The target is a bacterial DUF4186 domain-containing protein.

Target sequence: MTIPPRSDPSFQEMMAQRLTALQGSAFRRKFRLSSKLCTYVQQKGIKTIEDHATTFIKQRLQPAFPPKDGKQTPYKGHPVFVAQHATATCCRSCLQKWHHIPKGQTLTDAEVTYIVAFILIWIQHNISSSQPPPLNAP

Starting nanobody (VHH), numbered sequentially rather than by an antibody scheme: QVQLVESGGGLVQAGDSLRLSCAASGRINSLYTLGWFRQAPGKERERVASISGSGGSTDYADSVKGRFTISRDNAKRTLYLQMNTLKPEDTAVYYCAAEFATVLIYWGQGTQVTVSS

This is the structural model for those sequences.
Amino acid sequence: MTIPPRSDPSFQEMMAQRLTALQGSAFRRKFRLSSKLCTYVQQKGIKTIEDHATTFIKQRLQPAFPPKDGKQTPYKGHPVFVAQHATATCCRSCLQKWHHIPKGQTLTDAEVTYIVAFILIWIQHNISSSQPPPLNAP
Amino acid sequence: QVQLVESGGGLVQAGDSLRLSCAASGRINSLYTLGWFRQAPGKERERVASISGSGGSTDYADSVKGRFTISRDNAKRTLYLQMNTLKPEDTAVYYCAAEFATVLIYWGQGTQVTVSS
């Protein structure tokens, strides 16, 4: 797995190219964040959402042979779950097909980091920006 | 795509005040932590101040506490740095930054602040 460092400008370009490729799937293209989930992200803050995503990936996908592979990621209830289905990071078979991360091996820390980054970038692209959040007063 | 453009830099004397502005465009919202960094010649870029998008938290480098104030205006999509009681050691190029968790960071082009003794 060759993943550029997050500080490398090519990292952002690679992520954008892979997001564009996923739009070729009618199934992946359908996923959206509901207004309730957008509010949840805004209230919790994106750093908290990143922490949740890391936990979910480590618990449900990191093992070489996860229990119930293909059925372990809910379709609703958390913005990370929706993003996982949209980005094909929802099961080990999807990770192999769409992200070239082999089944049968424990996910490395670099692979976990990559998966979490992809989830968050999808959330960034799909979050509603129609209502400004409350300002932090000086 | 996110773009950040700083303004308000210049040459001032020690003890003066200066206000920097950073205009943000693109998908900048309350999910982003906004901040000011500076880089003096021959030194590494250092954090000066940051303000969370949740509106609850600011943070300052020790060297500027009590003198500098960071703020943001959602309606104008603008970040500010009020710099009071400027010292020659505050001389640097000041950069606006926008961070999305640990995943993405965007930088402005920088604005020069020069404080003469």
């Amino acid at each position: 797995m060759t993943i550029p460092p997050r500080s490398d400008p090519s990292f952002q370009e690679m992520m954008a190219q892979r997001l564009t490729a996923l739009q070729g799937s009618a199934f992946r293209r359908k996923f959206r964040l509901s207004s309730k989930l957008c509010t949840y992200v805004q209230q919790k803050g994106i750093k908290t959402i990143e922490d949740h995503a890391t936990t979910f990936i480590k618990q449900r996908l990191q093992p070489a042979f996860p229990p119930k592979d293909g059925k372990q990621t809910p379709y609703k209830g958390h913005p990370v779950f929706v993003a996982q289905h949209a980005t094909a990071t929802c099961c080990r078979s999807c990770l192999q097909k769409w992200h070239h991360i082999p089944k049968g091996q424990t996910l490395t820390d670099a692979e976990v980091t990559y998966i979490v980054a992809f989830i968050l970038i999808w959330i960034q692209h799909n979050i509603s920006s129609s209502q400004p959040p409350p300002l932090n007063a000086p | 795509q996110v773009q950040l453009v700083e303004s308000g830099g210049g040459l001032v004397q020690a003890g003066d005040s200066l206000r920097l502005s950073c205009a943000a465009s693109g998908r900048i919202n309350s999910l982003y932590t906004l901040g000011w960094f500076r880089q003096a010649p021959g030194k590494e870029r250092e954090r000066v101040a940051s303000i969370s998008g949740s509106g609850g938290s600011t943070d300052y480098a020790d060297s500027v506490k009590g003198r500098f104030t960071i703020s943001r205006d959602n309606a104008k999509r603008t970040l500010y740095l009020q710099m009071n009681t400027l010292k020659p050691e505050d001389t640097a190029v000041y950069y606006c930054a926008a961070e999305f968790a640990t995943v993405l960071i965007y930088w402005g082009q920088g604005t020069q602040v020069t404080v003469s003794s």

All structures and outcomes here are computed, and each verdict reflects a modelled interface rather than a measurement.

The first candidate, L31I/V103P, is computed to be strongly unfavorable and has no reliable binding pose. In the starting binder, Leu31 in CDR1 only grazes the target, while Val103 in CDR3 rests on the target's Ala117 and Leu120. Proline may distort CDR3, although the two substitutions cannot be separated.

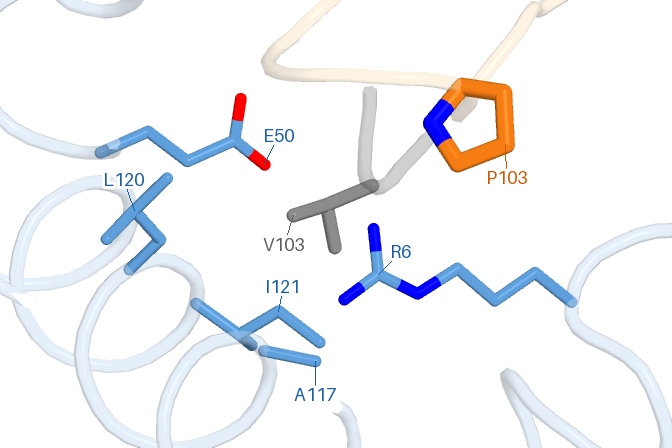
V103P, overlaid on the earlier pose, with the old side chain in gray, the new one in orange and target residues including Ala117 and Leu120 in blue. Throughout, dashed lines are the polar contacts of just the one model drawn; the description keeps to bonds found in a majority of the models.

With F100V/Y106R, predicted binding is sharply reduced, and the model cannot place the binder with confidence. Of these CDR3 residues, Phe100 lies against the target's Ile46, Leu120 and Gln124, whereas Tyr106 makes only marginal contact. Valine may be too short to reach that largely nonpolar patch, and the added charge may also matter.

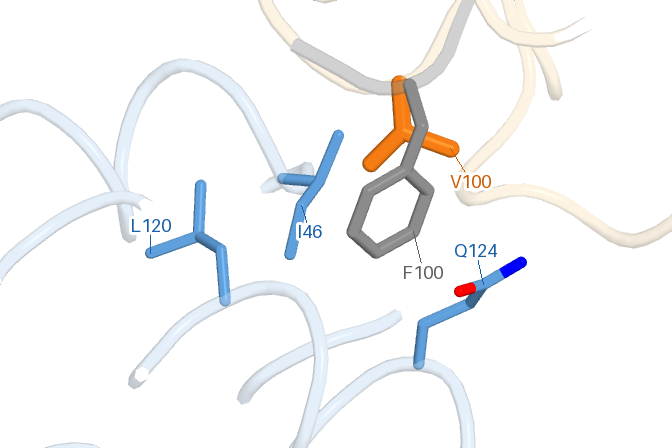
F100V, overlaid on the earlier pose, beside target Ile46, Leu120 and Gln124.

Y32F/G55D/V103I/L104V is far inferior by the score and yields no dependable complex. It removes the hydroxyl of CDR1 Tyr32, a residue hydrogen-bonded to the target's Gln124, and adds charge to CDR2 away from any steady contact. It also reshapes Val103 and Leu104, which together cover target Ala117, Leu120 and Ile121, so a poorer hydrophobic fit is one possible cause.

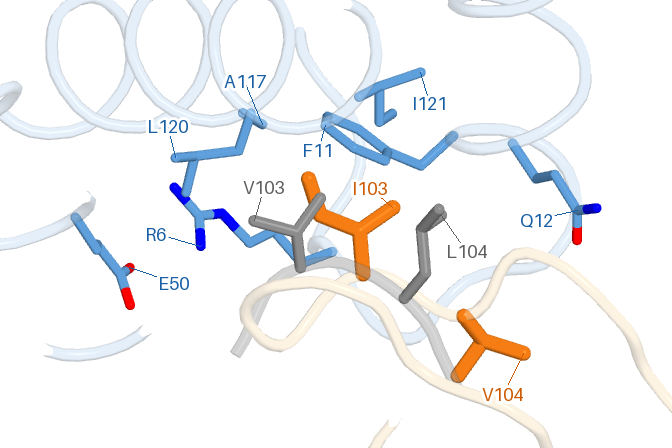
V103I and L104V near target Ala117, Leu120 and Ile121.

R27Y/Y32Q/I51N/G56T likewise greatly reduces predicted binding, leaving the pose uncertain. Both CDR1 residues that form hydrogen bonds are replaced: Arg27, bound to the backbone of target His125, and Tyr32, bound to target Gln124. The CDR2 positions have no steady contact, but a polar residue at the usually buried position 51 could disturb the nanobody's fold.

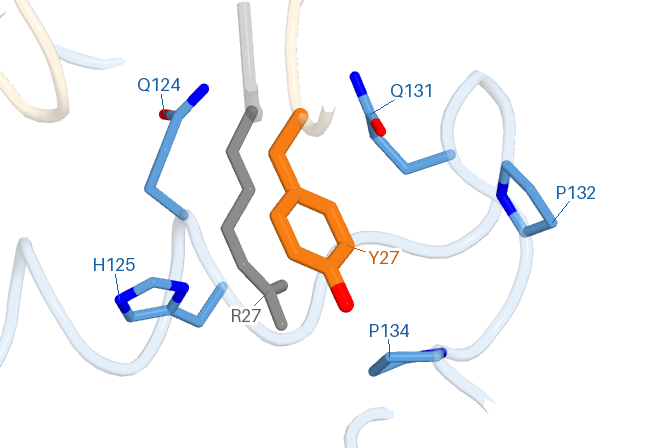
R27Y with target residues including Gln124 and His125.

The candidate N29W/S30L/G55K/V103M is computed to be highly unfavorable, with no trustworthy pose. The binder's Asn29 only brushes target Ile127, and Ser30 and Gly55 make no lasting contact. The added bulk in CDR1, or a long methionine where Val103 meets the target helix, may be hard to accommodate.

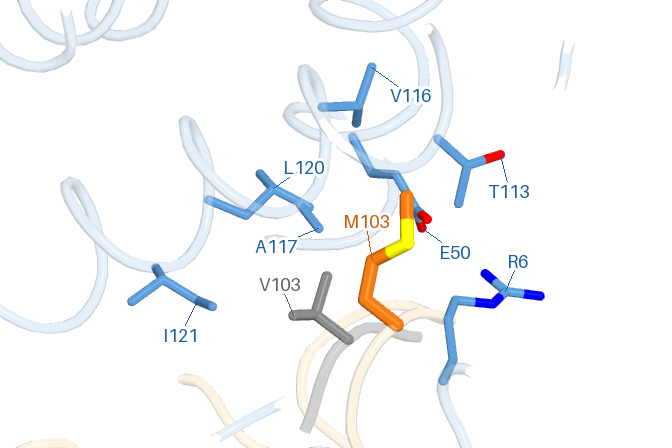
V103M near target Thr113, Val116, Ala117 and Leu120.

S30N/G55D improves predicted binding and becomes the running best. Unlike serine, the longer Asn30 forms a hydrogen bond with the target's Gln42, while Asp55 remains without a steady partner. The pose shifts: binder Asn29 and Leu31 settle against target Gln124, Leu31 also meets target Ile46, and Tyr32 loses its hydrogen bond. Closer CDR1 packing may explain the gain, but neither substitution is tested alone.

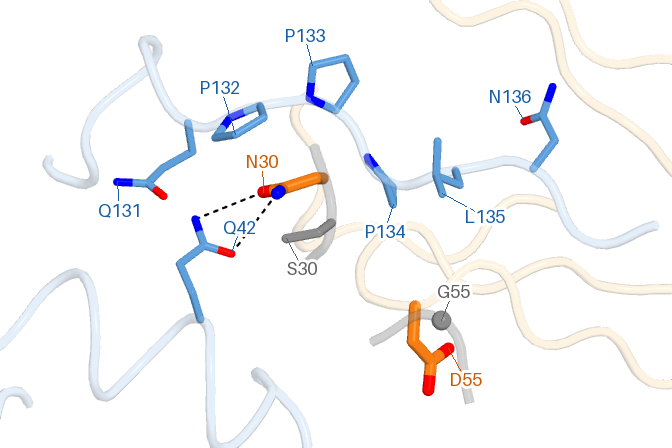
S30N and G55D with target Gln42 and the stretch from Gln131 to Asn136.

Against this running best, N30S/S54I/L104K/Y106S is markedly inferior by the score, and no reliable pose is found. It undoes Asn30, enlarges a peripheral CDR2 residue and removes the Tyr106 ring from the target's Gln12. It also puts a charge where Leu104 contacts target Phe11, Gln12 and Ile121, plausibly a costly change on a mostly hydrophobic surface.

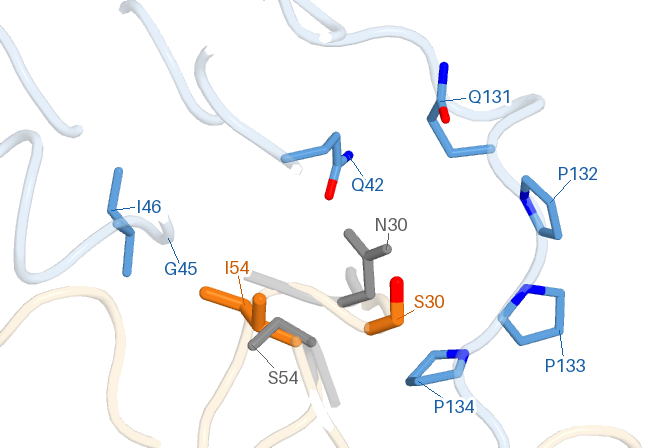
N30S and S54I, overlaid on the earlier pose, with target residues including Gln42 and Pro134.

The single substitution F100L is computed to be favorable and is carried forward. Leucine keeps the phenylalanine's contacts with target Leu120, Ile121 and Gln124 but gives up Ile46. As the pose adjusts, binder Ala101 gains target Lys47 and Val103 gains target Val116, while Leu31 leaves target Ile46 and Val103 leaves target Ile121. The site evidently needs no aromatic ring, and leucine may let CDR3 seat better while retaining more reach than valine.

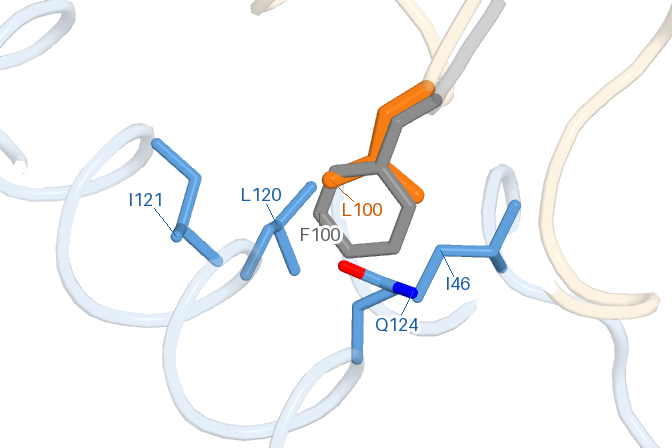
F100L among target Ile46, Leu120, Ile121 and Gln124.

For G26P/R27Y/L31G/L100P, predicted binding falls steeply and the binder's placement becomes uncertain. Glycine removes the Leu31 side chain from the target's Val41, Gln124 and Ile127, and tyrosine replaces Arg27, which hydrogen-bonds to target His125. Prolines constrain both loops, one displacing Leu100 from the hydrophobic center of the interface. Any of these changes could be responsible.

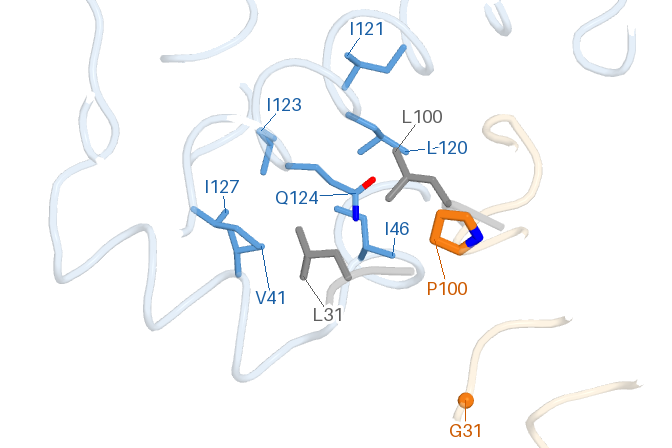
L100P and L31G near target Val41, Leu120, Ile121, Gln124 and Ile127.

N30S/Y32F/D55G/I105V is inferior by the score. Ser30 loses the hydrogen bond to target Gln42, while Phe32 lies against target Gln124 as tyrosine does. In CDR3, the shorter Val105 keeps its backbone hydrogen bond to target Gln12 and its contact with Ser7, but no longer touches Arg6. The salt bridge between binder Glu99 and target Arg6 also disappears. Position 55 has no steady contact in either form.

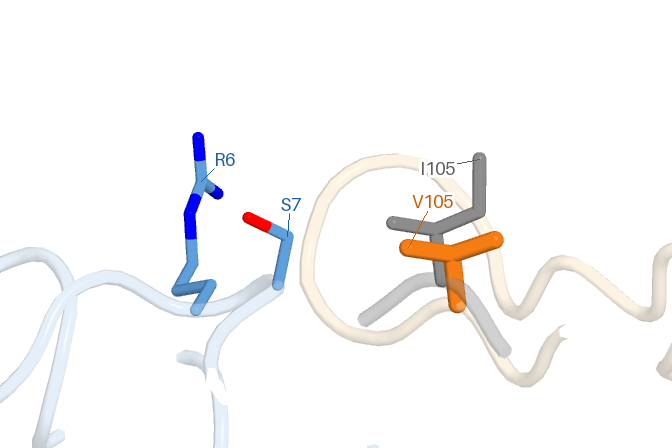
I105V beside target Arg6 and Ser7.

R27Y/E99S/A101Y/L104I is computed to be very unfavorable and gives no credible pose. Besides replacing Arg27 again, it removes the charge with which Glu99 pairs with target Arg6 and alters the branching of Leu104 beside target Gln12 and Ile121. Ala101 sits close against the target's Ile46, Lys47 and Glu50, where a tyrosine ring probably lacks room.

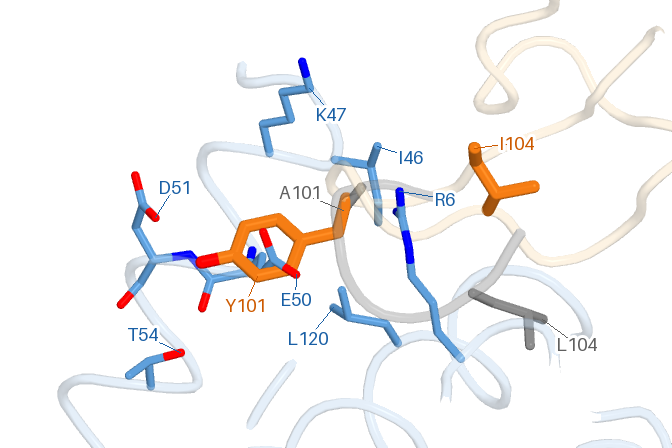
A101Y and L104I, overlaid on the earlier pose, with target residues including Ile46, Lys47 and Glu50.

With N30S/Y32F, predicted binding is essentially unchanged, and the running best is retained. The hydrogen bond to target Gln42 is lost, and Phe32 preserves the packing on target Gln124. Unless the effects cancel, neither that bond nor the tyrosine hydroxyl contributes much here. The decline with N30S/Y32F/D55G/I105V therefore seems to involve its other two substitutions.

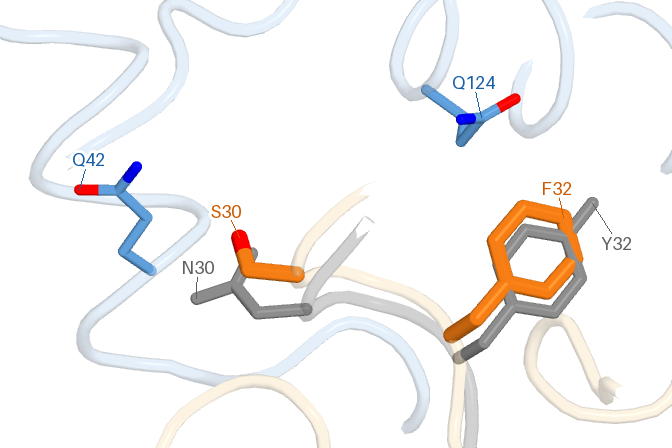
N30S and Y32F with target Gln42 and Gln124.

Y32F/S54A/A101G/I105V is superior by the score and becomes the running best. Phe32 stays on target Gln124, and position 54 still has no steady contact. Gly101 only skims target Ile46 and Glu50, and Val105 keeps just its backbone bond to target Gln12. Meanwhile, binder Leu100 reaches target Ile46, and Val103 gains contact with target Thr113 and a backbone hydrogen bond to target Arg6. Smaller side chains may let CDR3 settle closer, outweighing the loss of the Glu99 salt bridge, though no substitution can be credited individually.

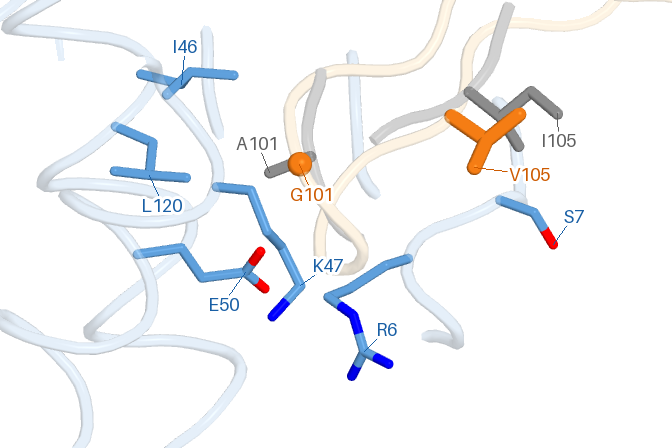
A101G and I105V near target Arg6, Ser7, Ile46, Lys47 and Glu50.

T102S/V103N reduces predicted binding. In a shifted pose, Ser102 keeps threonine's backbone and side-chain hydrogen bonds to target Glu50 but loses its packing there. Asn103 adds a hydrogen bond to Glu50 and still touches target Thr113, yet gives up Val116, Ala117, Leu120 and the backbone bond to Arg6. The new polar contact apparently does not repay the lost hydrophobic packing.

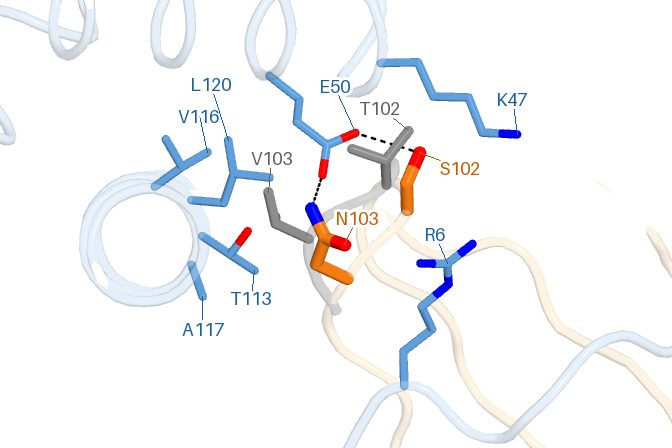
V103N and T102S with target residues including Glu50, Thr113, Val116, Ala117 and Leu120.

S52D/A54S/V103I/L104P is computed to be unfavorable. The CDR2 positions remain without steady contacts. Ile103 loses target Leu120 and the backbone bond to Arg6, while Pro104 touches Arg6 instead of the target's Phe11, Met15 and Ile121. The pose moves, bringing binder Leu31, Arg45 and Val105 against target Ile46, Ser7 and Ile121, respectively, but breaking the hydrogen bonds of Asn30 and Val105. Vacating the hydrophobic site of Leu104 is a plausible cause.

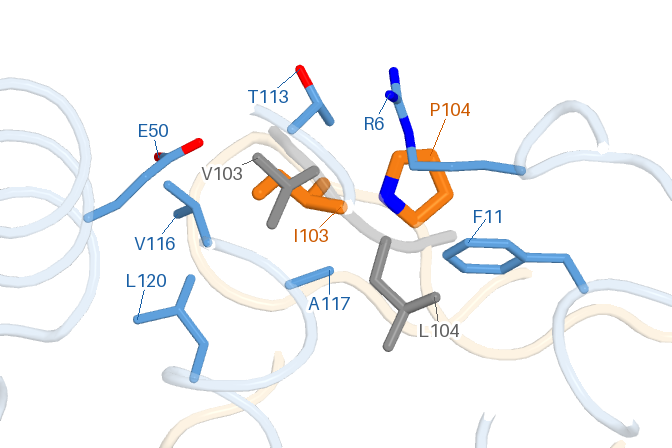
V103I and L104P near target Arg6, Phe11, Ala117 and Leu120.

The best design overall carries S30N/Y32F/S54A/G55D/F100L/A101G/I105V. Its modelled interface is confident, and its predicted binding is far better than that of the start.

Final sequence: QVQLVESGGGLVQAGDSLRLSCAASGRINNLFTLGWFRQAPGKERERVASISGADGSTDYADSVKGRFTISRDNAKRTLYLQMNTLKPEDTAVYYCAAELGTVLVYWGQGTQVTVSS

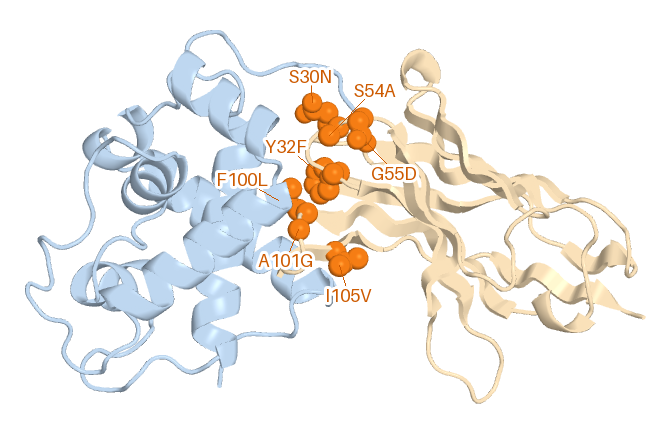
The whole final complex, with the target in pale blue, the binder in pale orange and side chains that differ from the start as orange spheres.

For this target, the predictions favor a CDR3 that lays medium-sized aliphatic side chains on the helices. Binder Leu100 covers target Ile46, Leu120, Ile121 and Gln124; Val103 covers target Thr113, Val116, Ala117 and Leu120; and Leu104 covers target Phe11, Met15 and Ile121. A small residue at binder position 101 appears to suit this fit. Hydrogen bonds run from binder Thr102 to target Glu50, and from the backbones of Val103 and Val105 to target Arg6 and Gln12.

In CDR1, the predictions favor keeping Arg27, Asn29, Leu31 and an aromatic residue at position 32 around the target's Gln124 and His125. The Asn30 hydrogen bond and the Glu99 salt bridge appear dispensable, and CDR2 makes no steady contact. The predictions disfavor candidates with proline in CDR3, polar or charged residues at positions 103 and 104, bulk at 101 or tyrosine at 27. Even conservative replacements of Val103 and Leu104 occur only in inferior candidates, although all of these cautions rest on substitutions made in combination.